The target is the Co-chaperone DjlA N-terminal domain-containing protein from Myxococcota.

Target sequence: MHEQDKAILQSLVSVAWADGAFEQREREMLEALIESFGASEEDAVEIRTYADKERTLEDIPLTELSADDRRLLIQHAVVLSWVDGVQHEKEIQFLERLREQLNIPEDEAKSLIEVANHRAKNLLKLLEEEAAKE

Starting nanobody, numbered sequentially along the chain: QVQLQESGGGLVQAGGSLRLSCAASGRIDDSFVMGWFRQAPGTEREFVAAIEVGYGFAYYADSVKGRFTISIDKAKNTVYLQMNSLKPEDTAVYYCAALKLEDGRFRESYWGQGTQVTVSS

Predicted complex (target, then binder):
Amino acid sequence: MHEQDKAILQSLVSVAWADGAFEQREREMLEALIESFGASEEDAVEIRTYADKERTLEDIPLTELSADDRRLLIQHAVVLSWVDGVQHEKEIQFLERLREQLNIPEDEAKSLIEVANHRAKNLLKLLEEEAAKE
Amino acid sequence: QVQLQESGGGLVQAGGSLRLSCAASGRIDDSFVMGWFRQAPGTEREFVAAIEVGYGFAYYADSVKGRFTISIDKAKNTVYLQMNSLKPEDTAVYYCAALKLEDGRFRESYWGQGTQVTVSS
Repeated sequence: MHEQDKAILQSLVSVAWADGAFEQREREMLEALIESFGASEEDAVEIRTYADKERTLEDIPLTELSADDRRLLIQHAVVLSWVDGVQHEKEIQFLERLREQLNIPEDEAKSLIEVANHRAKNLLKLLEEEAAKE
Repeated sequence: QVQLQESGGGLVQAGGSLRLSCAASGRIDDSFVMGWFRQAPGTEREFVAAIEVGYGFAYYADSVKGRFTISIDKAKNTVYLQMNSLKPEDTAVYYCAALKLEDGRFRESYWGQGTQVTVSS
């Protein structure tokens, strides 16, 4: 696993902890991400061990994240907020705290969040439409 | 240009688990969304789960959230569906699809032959 990818996964763990409890659903999603990033067994153990401790947004390894990595991270956080099927005021406030921690300008973060929300909604609609085609 | 082969279906008791695999042959780049769909007899085909190849964003139908997890192994060109806490209502033929996303629409779609999942009470 590339070192940059490990930093992204550790950051997502910190986001998941900070957004709420790190429950079984979040752990199963972490396992899927570990697999999708092609983590070696050694790296997977490291990421799981990292997830076993309570994390905060301050645990995000900012010096290991490029500007593009930070933008990707906030987009993942948006997608994670849709897992429950509803985006609540607390998720919106959480995304603002994340923006501040990642040092992303407010206008840029607002645009990224709006684009990510629109993409998620549109893609779900397209997938439902594709299913109905016969 | 893309061929898909599902495997891993079978008969399982309610509460059990299955893991479906979808091996792709051909070029799958970051513009693709890989997905699982299902169809039970006498019903319309429905969306189950999907993953964007590029950034790994995963999406789920409400009926499977918290029970099913989609993942991809880019090196093996293979998409997986981990199905836990299976219910008789999950009984269906499960299809893998590769959907090329361009300009906000699926411009190309490729489908597998399907694999039967049967969940007994």

All structures and effects below are model predictions, and none has been checked by experiment.

## Candidate 1: positions 55 and 57

What do Y55R and F57I do in the nanobody's CDR2 loop? Together they are predicted to stabilize the complex. Y55 only grazes the target's H76, whereas R55 hydrogen-bonds to Q75, makes a backbone hydrogen bond with H76 and lies against the target's R119, despite their like charges. I57 keeps the phenylalanine's contacts with Q75, H76 and V79. The new bonds may explain the gain, though neither replacement is tried alone. This candidate becomes the template, the design on which further replacements are made.

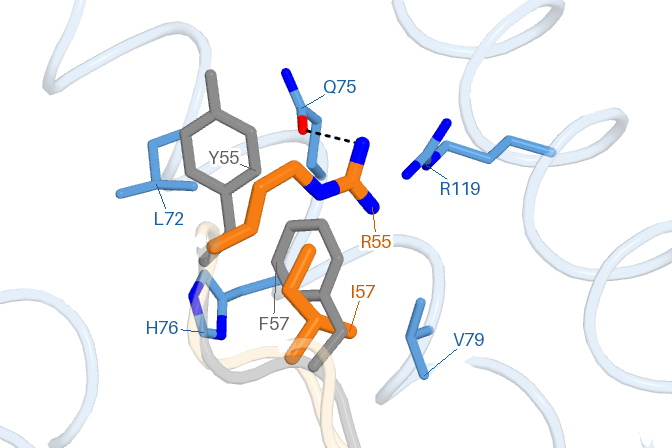
Y55R and F57I beside target L72, Q75, H76, V79 and R119, with old side chains gray, new ones orange and target residues blue. These views use one predicted model apiece and draw its polar contacts as dashes; only those that persist from model to model count as bonds in the text.

## Candidate 2: two serines and an aspartate

What happens with I57S and Y59S in CDR2, plus G104D in CDR3? The combination is predicted to destabilize the complex severely. S57 has no lasting contact, and S59 gives up the tyrosine's packing against target V79, A120, L123 and L124. D104 stays peripheral. The nanobody shifts, losing R55's hydrogen bonds and the salt bridge from its R19 to target E35. Two small polar side chains probably cannot cover this largely nonpolar surface. The template stays.

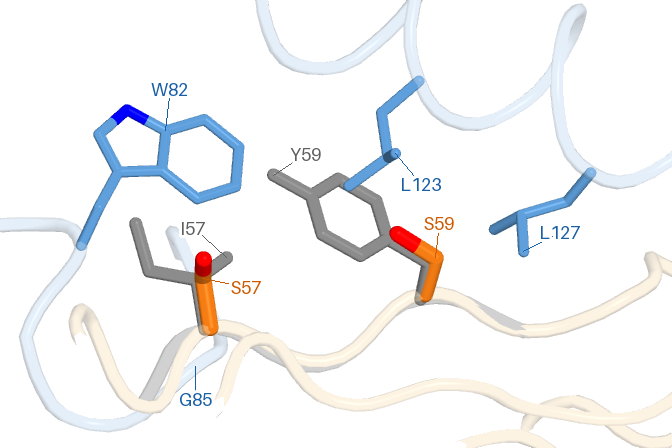
Y59S and I57S near target W82, G85, L123 and L127, with the old binder laid onto the new pose.

## Candidate 3: positions 50 and 57

How does the template respond to A50W and I57Q in CDR2? This pair is predicted to be very harmful. W50 contacts only target L127, as alanine did, while Q57 keeps V79 but lets go of Q75 and H76. The nanobody also loses R55's backbone bond to H76 and Y59's contact with V79. The polar glutamine, the bulky tryptophan or both may unsettle the loop, and neither is kept.

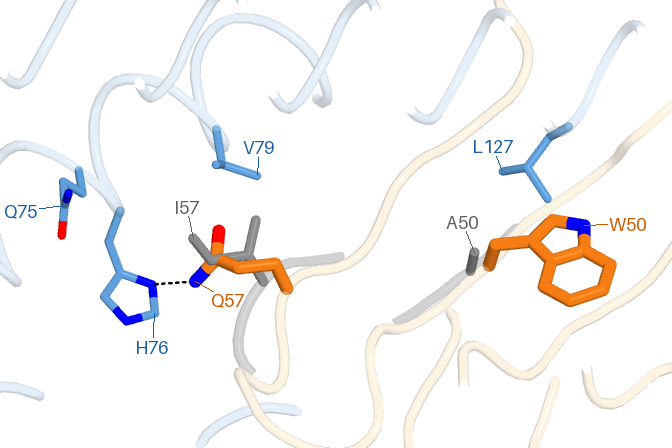
I57Q and A50W with target Q75, H76, V79 and L127.

## Candidate 4: two prolines and a glycine

What follows from Y59P in CDR2 with L101G and G104P in CDR3? They are predicted to destabilize the complex greatly. P59 still meets target L123 and L124 but no longer reaches V79 or A120. Positions 101 and 104 make little contact before or after, yet nearby F106 comes away from target L123 and L126. A new salt bridge from the nanobody's R107 to E129 does not make up the difference. Altered backbone flexibility may add to the lost packing. The template is unchanged.

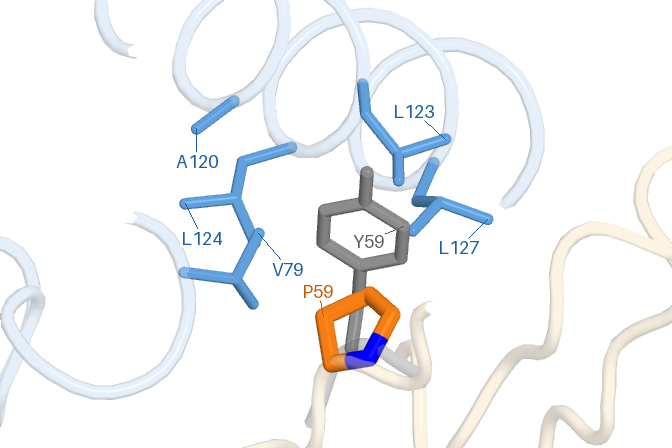
Y59P with target V79, A120, L123, L124 and L127.

## Candidate 5: positions 33 and 57

What is the effect of V33F in CDR1 alongside I57S? It is predicted to be harmful. F33 rests more fully on target L123 than valine does, but S57 only brushes H76 and V79, and the nanobody's F47 loses target L124. Serine seems too small and polar to stand in for isoleucine, though F33 may share the blame. Both are dropped.

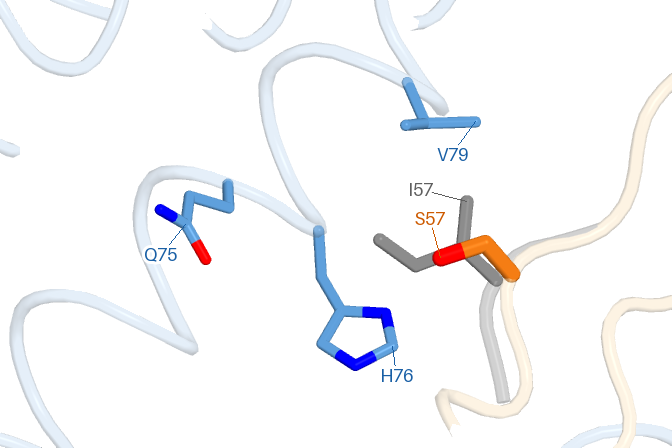
I57S with target Q75, H76 and V79.

## Candidate 6: positions 51, 58 and 104

How do I51Y and A58S in CDR2 fare with G104D in CDR3? The trio is predicted to be helpful. Y51 reaches target S36, which isoleucine scarcely met, and the framework's I72 settles against S36 too. S58 and D104 remain at the fringe, near target V79 and N122 respectively. Better coverage of S36 may contribute, but no single replacement can take the credit. All three enter the template.

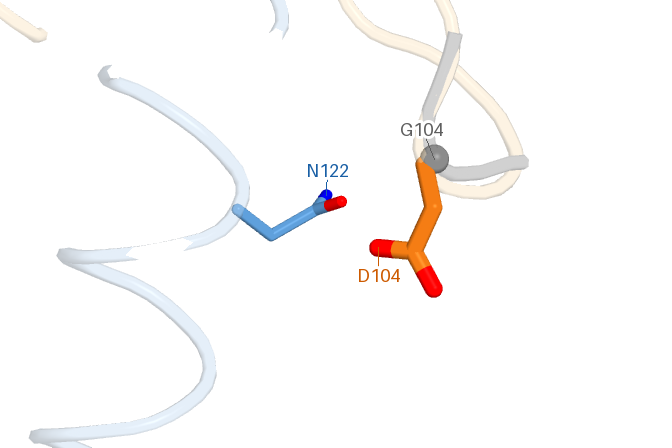
G104D beside target N122.

## Candidate 7: positions 51, 55 and 56

What comes of Y51L, R55A and G56P, all in CDR2? They are predicted to be harmless, with no real gain. L51 draws back from target S36, and A55 gives up the arginine's hydrogen bonds and its packing with L72 and R119. However, P56 lies against target S36 and F37, where glycine offered little, and makes a backbone bond with H76. These changes may cancel out. The template stays.

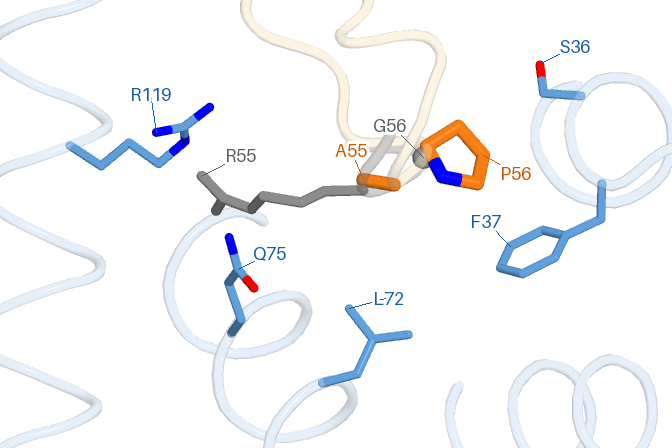
R55A and G56P with target S36, F37, L72, Q75 and R119.

## Candidate 8: positions 56 and 109

Does the picture change with G56S in CDR2 and S109H in CDR3? Predicted stability stays about level. S56 gains contact with the target's F37, and H109 keeps the serine's hydrogen bond to target E130 while also leaning against it. The nanobody's E52 loses contact with L123. The added contacts bring no clear benefit, and neither replacement is adopted.

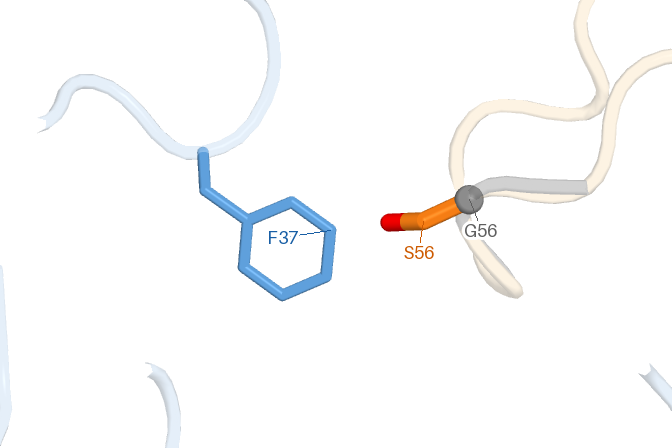
G56S beside target F37.

## Candidate 9: two positive charges

What about Y59R in CDR2 with L99K in CDR3? These are predicted to destabilize the complex drastically. In the template, Y59 covers target V79, A120, L123 and L124, and L99 lies against E130. The candidate cannot be placed reliably on the target, so its contacts are unknown. A charge on Y59's nonpolar patch is plausibly costly, although K99 could also matter. The template stands.

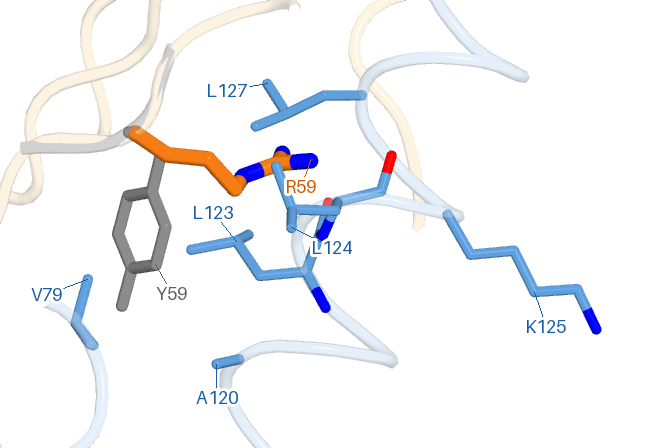
Y59R laid onto the earlier design's pose, with target V79, A120, L123, L124, K125 and L127.

## Candidate 10: positions 51 and 56

What do Y51I and G56L do in CDR2? The pair is predicted to stabilize the complex. Position 51 returns to its original isoleucine and largely leaves target S36, while L56 covers both S36 and the target's F37. Leucine offers that aromatic ring a nonpolar partner that glycine cannot, a likely but unisolated source of the gain. This candidate is the new template.

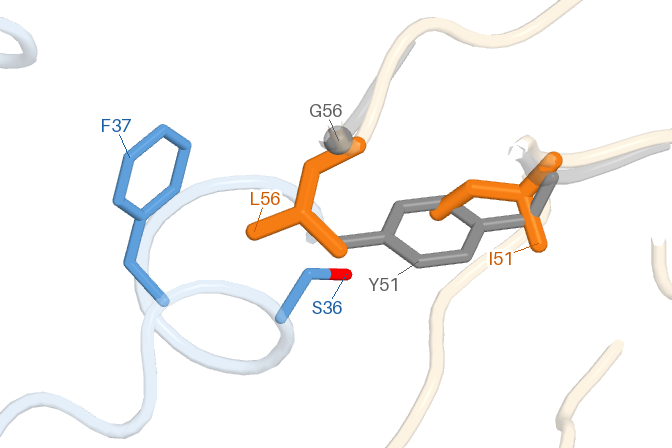
G56L and Y51I with target S36 and F37.

## Candidate 11: positions 55, 56 and 106

How do R55K and L56R in CDR2 combine with F106T in CDR3? They are predicted to be harmless overall. K55 preserves the arginine's hydrogen bonds. R56 still lies along target S36 and F37, probably using its hydrocarbon stem, and bonds to the S36 backbone. T106 gives up packing with target L123, L126 and L127 but hydrogen-bonds to E130, as the nanobody's S109 stops doing so. New polar contacts may offset the lost ring. The template is retained.

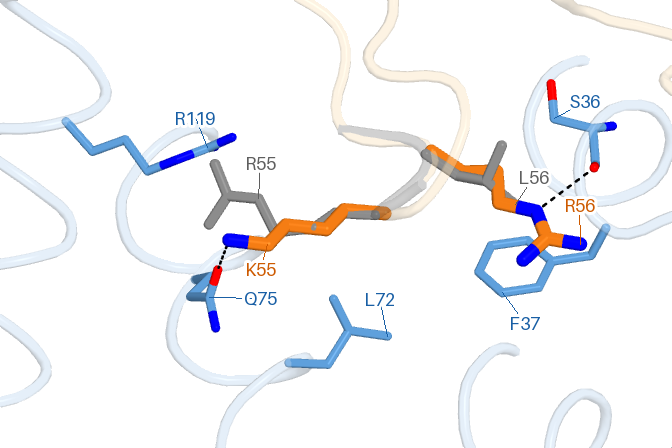
R55K and L56R with target S36, F37, L72, Q75 and R119.

## Candidate 12: positions 50 and 59

What results from A50Y and Y59V in CDR2? The predicted effect is roughly neutral. V59 keeps only target L124 from the tyrosine's patch, but Y50 extends from alanine's contact with L127 to L123 and L124. The new ring appears to do part of the old one's job from another position, which suggests that covering these leucines matters more than which residue does it. The template stays.

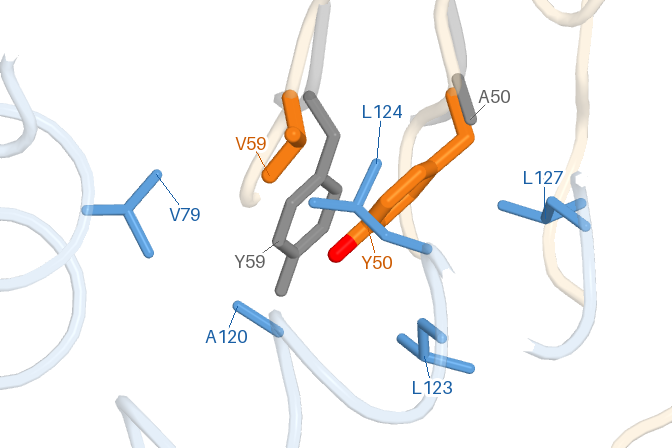
Y59V and A50Y with target V79, A120, L123, L124 and L127.

## Candidate 13: two lysines and a threonine

How does the complex respond to L56K and I57T in CDR2, plus L101K in CDR3? The set is predicted to be harmful. K56 keeps the leucine's contacts with target S36 and F37, but T57 loses V79. K101 reaches L123, which leucine only skimmed, yet brings a positive charge near target R119. Lost packing and charge repulsion are both plausible causes. None of the three is kept.

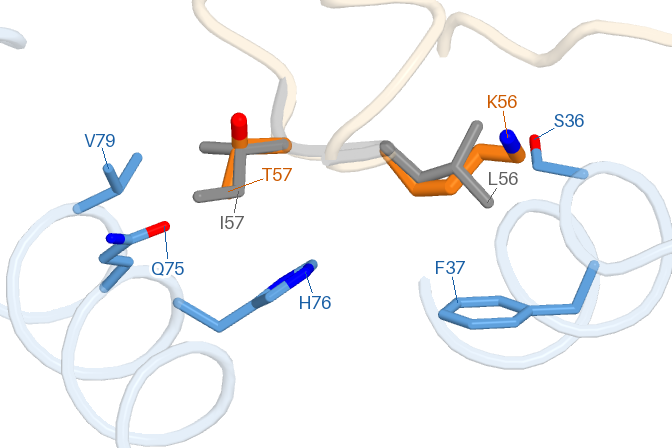
L56K and I57T with target S36, F37, Q75, H76 and V79.

## Candidate 14: three nonpolar side chains

What happens with R55M and I57V in CDR2, and L101I in CDR3? They are predicted to destabilize the complex. M55 keeps the backbone bond to target H76, but trades the hydrogen bond to Q75 for simple packing and leaves R119. V57, one carbon shorter than isoleucine, no longer reaches Q75. Position 101 remains marginal. A looser hold on Q75 may be responsible, and the template stands.

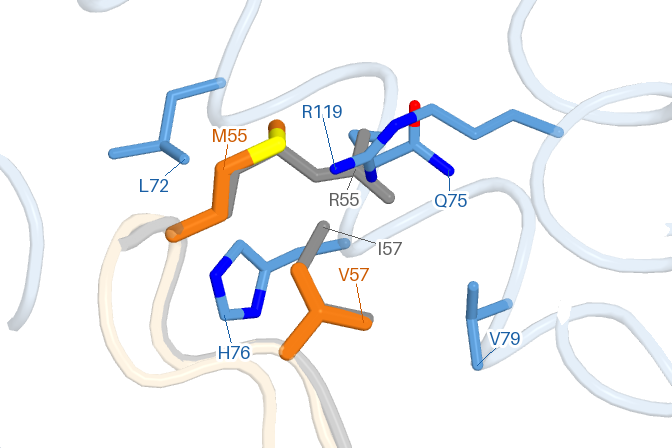
R55M and I57V with target L72, Q75, H76, V79 and R119.

## Candidate 15: positions 57, 99 and 104

How does I57V fare with L99Q and D104G in CDR3? This combination is predicted to be harmful. V57 again holds target H76 and V79 but misses Q75. Q99 lies against E130 as leucine did, and G104 is as peripheral as aspartate was. The recurring loss at Q75 points toward valine, though the CDR3 replacements could matter in ways the contacts do not show. The template is unchanged.

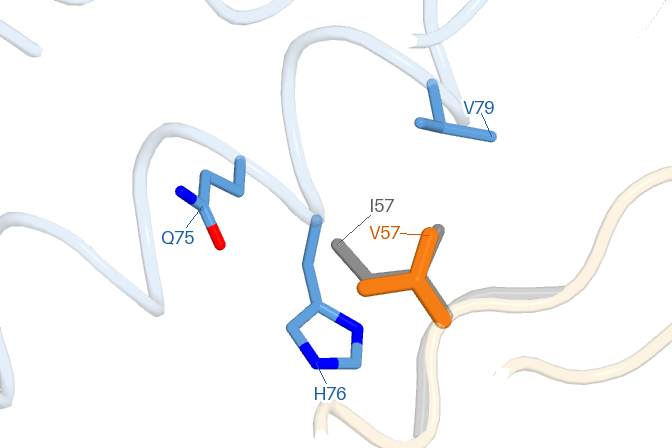
I57V with target Q75, H76 and V79.

## Candidate 16: positions 105 and 109

What do R105K and S109A do in CDR3? They are predicted to be harmless, though no improvement. Either side chain at 105 only skims target L126. A109 cannot make the serine's hydrogen bond to E130, so that bond appears dispensable, perhaps because water can replace it. The template stays.

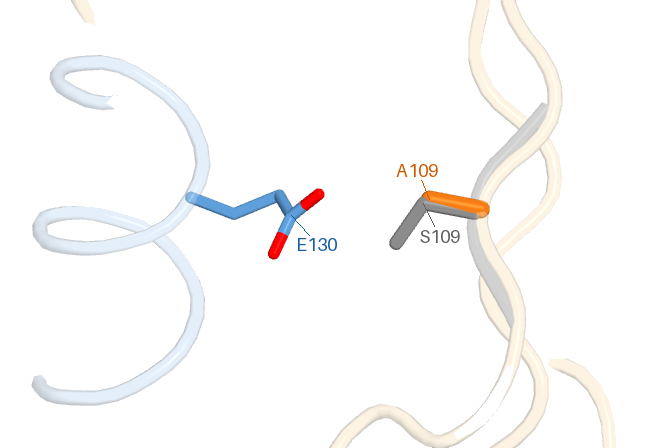
S109A beside target E130.

## What the target favors

Candidate 10 is the best design overall, predicted to form a much more stable complex than the start, with a confidently modelled interface. It carries Y55R, G56L, F57I, A58S and G104D.

Final sequence: QVQLQESGGGLVQAGGSLRLSCAASGRIDDSFVMGWFRQAPGTEREFVAAIEVGRLISYYADSVKGRFTISIDKAKNTVYLQMNSLKPEDTAVYYCAALKLEDDRFRESYWGQGTQVTVSS

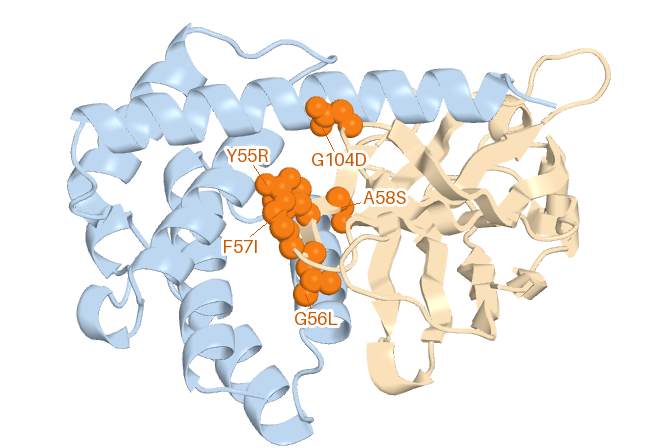
The whole final complex, with the target pale blue, the nanobody pale orange and side chains that differ from the start as orange spheres.

The predictions favor a CDR2 that fits closely against the target's helices. Isoleucine at 57 spans target Q75, H76 and V79, and every candidate that replaces it with something smaller or more polar fares worse, always alongside other changes. Tyrosine at 59 covers target V79, A120, L123 and L124, and its removal is tolerated only in the candidate with tyrosine at 50. Leucine at 56 suits target S36 and F37, with arginine a possible alternative. At 55, arginine or lysine can hydrogen-bond to Q75, although that bond is not essential in every setting.

Around this core, the nanobody's V33, F37, F47, A50 and F106 provide nonpolar cover for the target's L123, L124, L126 and L127, while salt bridges join its R19 to target E35 and its E52 to target R119. Positions 105 and 109 appear tolerant, and F106 can be exchanged in at least one combination. The predictions argue against shrinking 57, putting serine, proline or arginine at 59, and counting on extra contacts at the fringe to repay lost packing at the center.